Student: Which surface does this minibinder cover on its target, a DUF1330 domain-containing protein from an Acetobacteraceae bacterium?

Target: MSPFLTPHQEKTLAEKRPAYVIAEVEITDPAAFQDYVAQAVPTLAPYGGRIIANNPPDPKEGARPAGNILIAMFDSLEDAQKWYHSAAYTPTIKMRQRAANTRLFIVEGVP

Starting binder: SNEFEGLTDAERYYHRVVIQFAKNQYRIQRRKIREGGGKSRADKAKLASLSRQIKLAESELRLLA

In silico complex, binder last:
Amino acid sequence: MSPFLTPHQEKTLAEKRPAYVIAEVEITDPAAFQDYVAQAVPTLAPYGGRIIANNPPDPKEGARPAGNILIAMFDSLEDAQKWYHSAAYTPTIKMRQRAANTRLFIVEGVP
Amino acid sequence: SNEFEGLTDAERYYHRVVIQFAKNQYRIQRRKIREGGGKSRADKAKLASLSRQIKLAESELRLLA
């Protein structure tokens, strides 16, 4: 334990890990996907979620992803999980799946 | 005219997300045609149309910035 930090401060620093929702999105129905975005995007802010990337990837190695890469950042894994399972977001999942082929992951980041 | 005048910050954010997805879709379609050769008259016309749509989306994003 560092002599410059209290035990609480060291625990707090160790627990401050962001989380990332990473989605590969191949839109199959653009109008339906716009409807999904209208319902889903507003659900991010109450949980501190913000889109930090939304572009087709520049592939360097391996198979090219089929679609767009979206990354949303949250202050913690707990916040990302609460968002994904929230009453506001959950109904939109089927809207997204009908409008796009998607793969969606939540991964905890480093401090 | 600026069709985005009078929008709230939340509405502007929503439109930026939508237009970014549309631009990305056009870029993906353009890439697929180029990878498939892109030499037919129909392909060349579609590539030109997609490039115009991408430029329009970029200008709209600047208005929403």

Tutor: Its first helix lies across a hydrophobic patch, including target I27, F33, V37 and V41, and the polar N54, N55 and N68 nearby. All structures and effects on binding here come from computational prediction, not measurement. Each design edits the template, the best design so far.

Student: Binder F21 packs against target I27, F33, V37, N54 and L70. Would binding be better or worse after F21W?

Tutor: Far worse, by prediction. No reliable pose emerges, though the larger ring may fit poorly in this template.

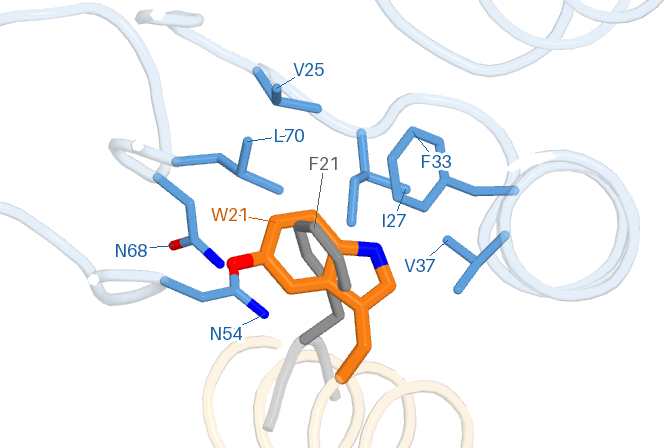
F21W near target I27, F33 and V37, with the old side chain gray, the new one orange and target residues blue. Here and below, any dashes link polar atoms that lie close in one sampled model; the text follows the consensus of the predictions, so the two can differ.

Student: Does E3Q, at a loop position without steady target contact, damage binding when paired with F21M?

Tutor: It does; predicted binding suffers, and the pose is uncertain. Losing the ring is the likelier cause, but neither edit is isolated.

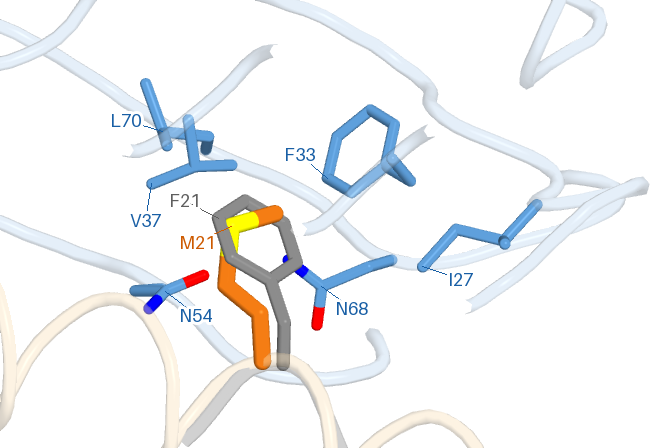
F21M among target I27, F33, V37 and L70.

Student: True or false: F21S, in that same hydrophobic patch, would favor binding.

Tutor: False; expected binding falls sharply, with no dependable pose. Serine is probably too small and polar for the patch.

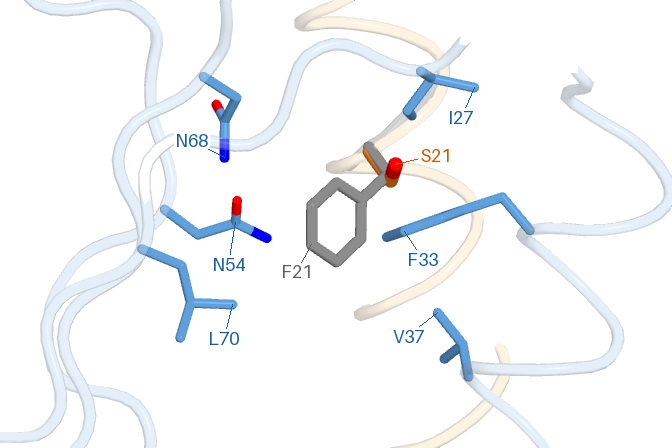
F21S laid onto the template's pose, near target I27, F33 and V37.

Student: Binder N24 hydrogen-bonds to target N68 and to N54's backbone and side chain, and touches N55 and P56. Better or worse after N24T?

Tutor: Worse, the prediction suggests. Placement is unclear, but the shorter, branched threonine may not reach those partners.

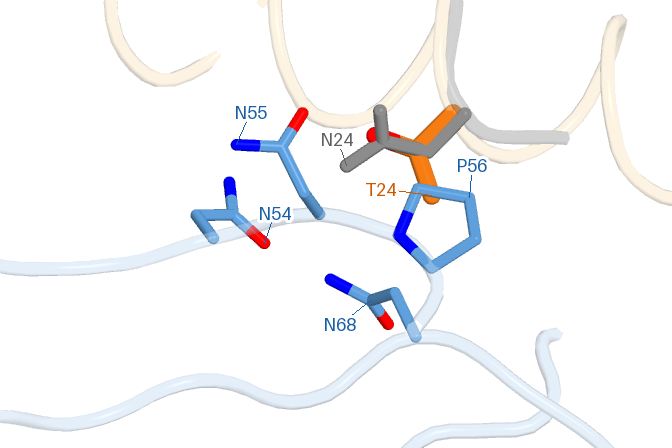
N24T beside target N54, N55, P56 and N68.

Student: Assess whether F21L, which keeps a hydrophobe facing target F33 and V37, damages binding.

Tutor: It does; modelled binding suffers badly. Without a trustworthy pose, I can only infer that leucine cannot replace a broad aromatic face.

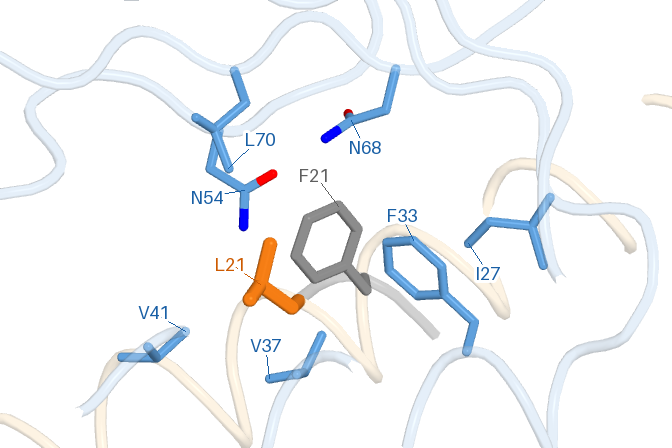
F21L among target I27, F33, V37 and L70.

Student: Binder Q20 hydrogen-bonds to target N54's backbone and to N55, while binder I28 rests on P56 and G67. True or false: Q20Y with I28L would favor binding.

Tutor: False; the pair is predicted to weaken it, leaving the pose unresolved. Lost hydrogen bonds or altered packing could be responsible.

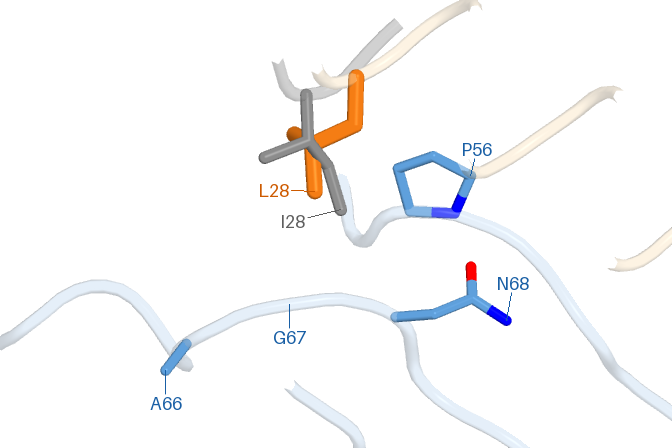
I28L near target P56 and G67.

Student: Would binding be better or worse with N24H, amid the target's asparagines?

Tutor: Far worse, as computed, with no settled pose. A bulky ring probably cannot reproduce the amide's hydrogen-bond geometry.

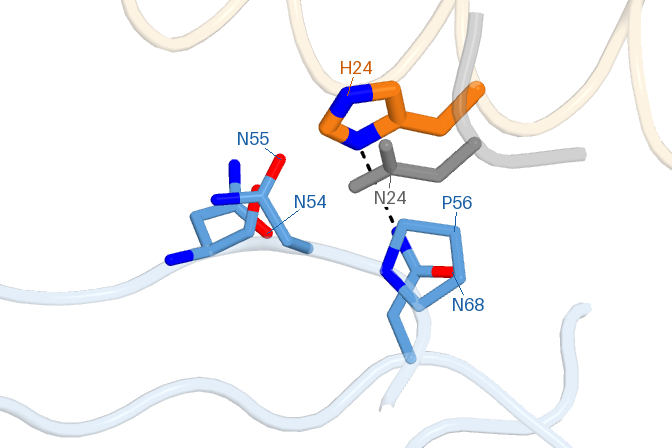
N24H beside target N54, N55 and N68.

Student: Binder V18 sits against target Q34 and V37. Does V18K damage binding?

Tutor: It doesn't; predicted binding improves, and this becomes the template. The lysine only grazes those residues, so the contacts don't explain the gain.

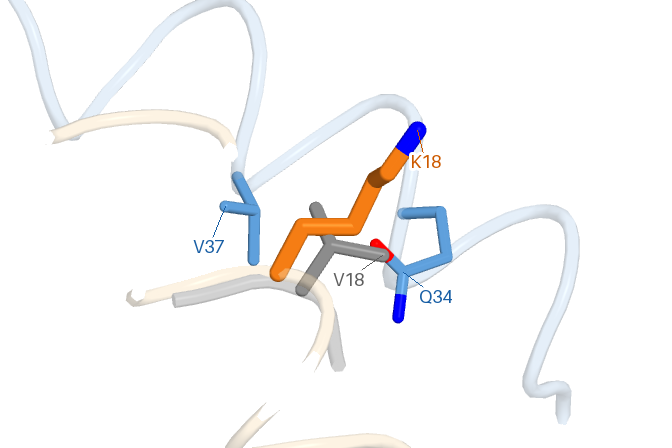
V18K beside target Q34 and V37.

Student: Binder Y14 leans on target V37 and A38. True or false: Y14V would favor binding.

Tutor: True, by a large predicted margin, so it carries forward. V14 meets target A38, V41 and P42, suggesting that a compact hydrophobe fits this helix better. Binder K18 now packs against V37 and A38, and binder Q20 trades its earlier contacts for a different hydrogen bond to N54.

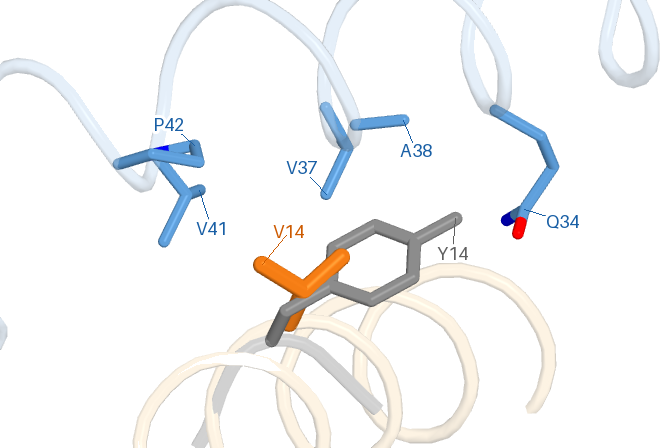
Y14V near target V37, A38, V41 and P42.

Student: Binder Q25 touches target I27, while E60, on the binder's second helix, has no lasting target contact. Better or worse after Q25H with E60K?

Tutor: Better, by prediction, and both join the template. H25 reaches target P30 as well as I27, binder K32 gains a salt bridge to target E26, and K60 still has no steady partner. Ring packing or the shift in charge could help; the credit cannot be separated.

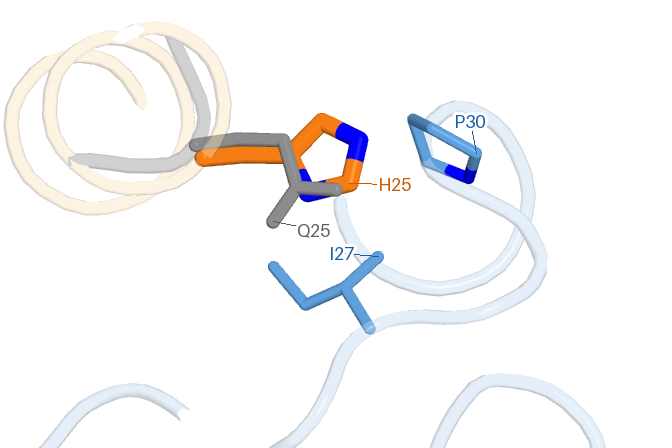
Q25H beside target I27 and P30.

Student: Binder V14 covers target A38, V41 and P42, and binder N24 bonds to N68 and N54's backbone. Assess whether V14A with N24Q damages binding.

Tutor: It does; expected binding suffers greatly. A14 merely brushes target V37 and V41. Q24 keeps the backbone bond but hydrogen-bonds to N55 instead of N68, and binder R27 loses its bond to N55. Thinner packing and a longer amide may both contribute.

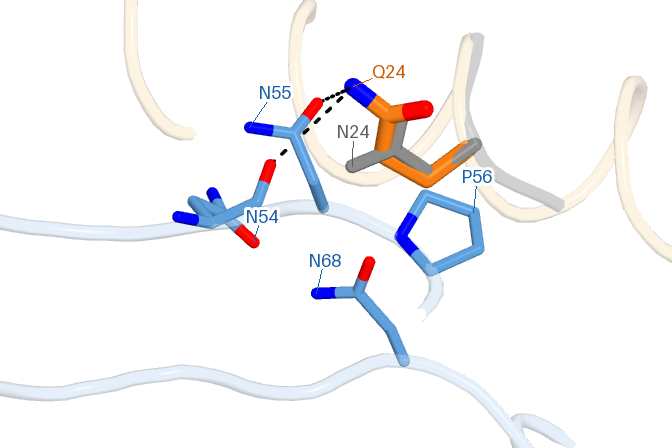
N24Q among target N54, N55, P56 and N68.

Student: True or false: I28Y, where the binder contacts target P56 and G67, would favor binding.

Tutor: False; modelled binding declines. Y28 hydrogen-bonds to target E26 but gives up that packing. The binder also loses R27's bond to N55 and the salt bridges from K32 to E26 and E35 to R64. Tyrosine may be too bulky to nestle against these target loops.

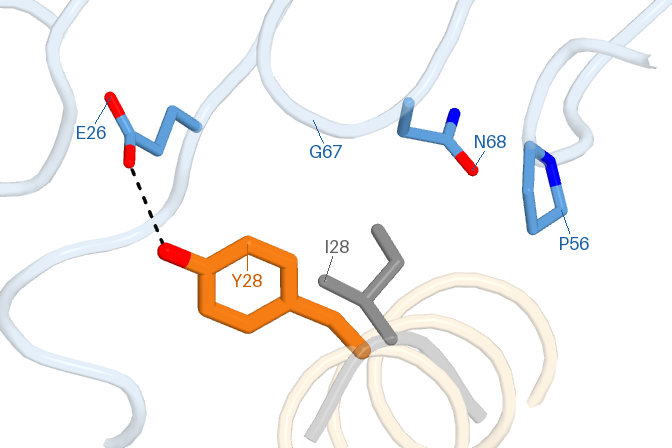
I28Y near target E26, P56 and G67.

Student: Better or worse after N24D, which replaces the amide bonded to target N54 and N68?

Tutor: Worse, according to the prediction. D24 keeps its contacts with P56 and N68 but loses N54's backbone, plausibly because aspartate cannot donate a hydrogen bond. Binder Q20 returns to its earlier contacts, and R27 lets go of target N55.

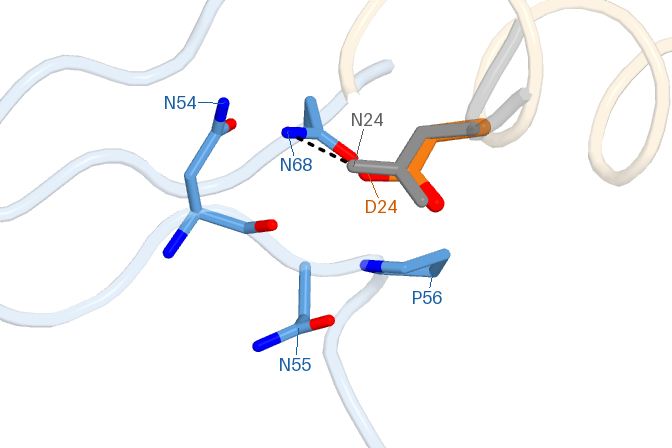
N24D beside target N54, P56 and N68.

Student: Binder F21 now touches target V25 and N68 besides its original partners. Does F21W damage binding in this template?

Tutor: It doesn't; predicted binding is stable, and the template keeps F21. W21 retains all that packing except against target N54, which gains a hydrogen bond from binder N24 and loses one from Q20. Since this edit fares so poorly in the starting binder, the intervening edits presumably help the interface accommodate it.

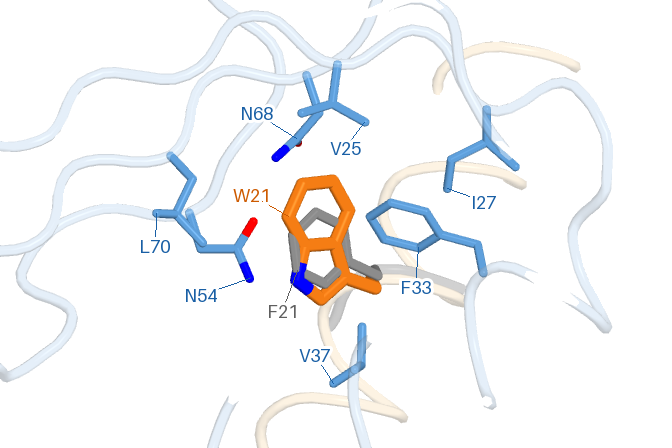
F21W among target V25, I27, F33, V37 and L70.

Student: Binder R31 lies against target R64, a like charge. True or false: R31E would favor binding.

Tutor: False; computed binding is about the same, so the template stands. E31 finds no steady partner, and binder K32 loses its bridge to target E26. Those losses may offset any relief from repulsion.

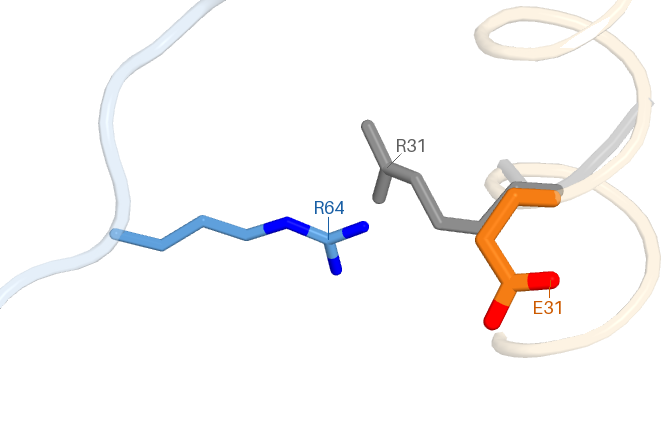
R31E near target R64.

Student: Binder F21 fills the hydrophobic patch, and binder H25 touches target I27 and P30. Better or worse after F21R with H25E?

Tutor: Far worse, by prediction, with no credible pose. Placing charges against nonpolar residues is probably costly, though neither edit can be blamed alone.

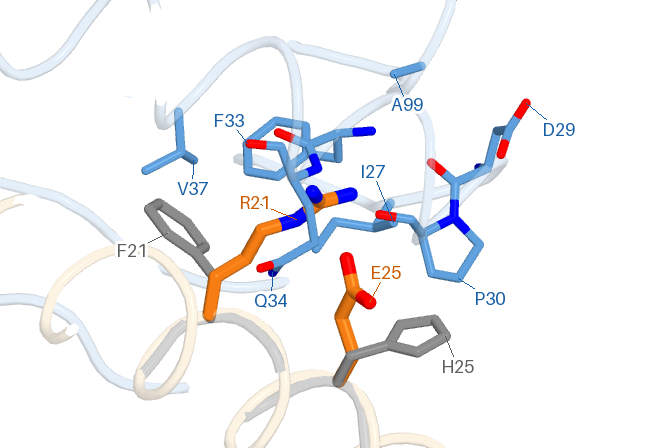
F21R and H25E laid onto the template's pose, near target I27, P30, F33 and V37.

Student: Which design is best overall?

Tutor: The one carrying Y14V, V18K, Q25H and E60K, predicted to bind far better than the start: SNEFEGLTDAERYVHRVKIQFAKNHYRIQRRKIREGGGKSRADKAKLASLSRQIKLAESKLRLLA

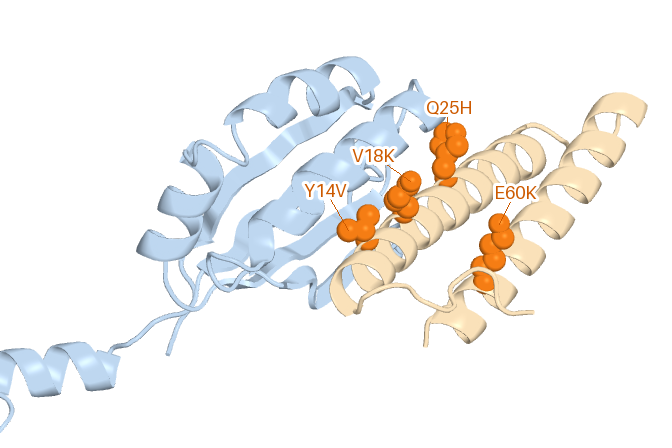
The final complex, with the target pale blue, the binder pale orange and side chains that differ from the start as orange spheres.

Student: What does this target want from a binder?

Tutor: The predictions favor a helix with an aromatic ring at position 21, facing target I27, F33, V37 and L70. Phenylalanine is the dependable choice, while tryptophan depends on context. They also favor asparagine at 24, bonding to target N54 and N68, valine at 14 against the target's helix, and isoleucine at 28 against its loops. Lysine is preferred to valine at 18, and H25 is favored together with K60.

Binder Y13 and V17 add packing around target V41, Q20 and R27 supply hydrogen bonds, and K32 and E35 form salt bridges, though no design isolates their value. The predictions argue against nonaromatic residues at 21, changes to the amide at 24, and tyrosine at 14 or 28.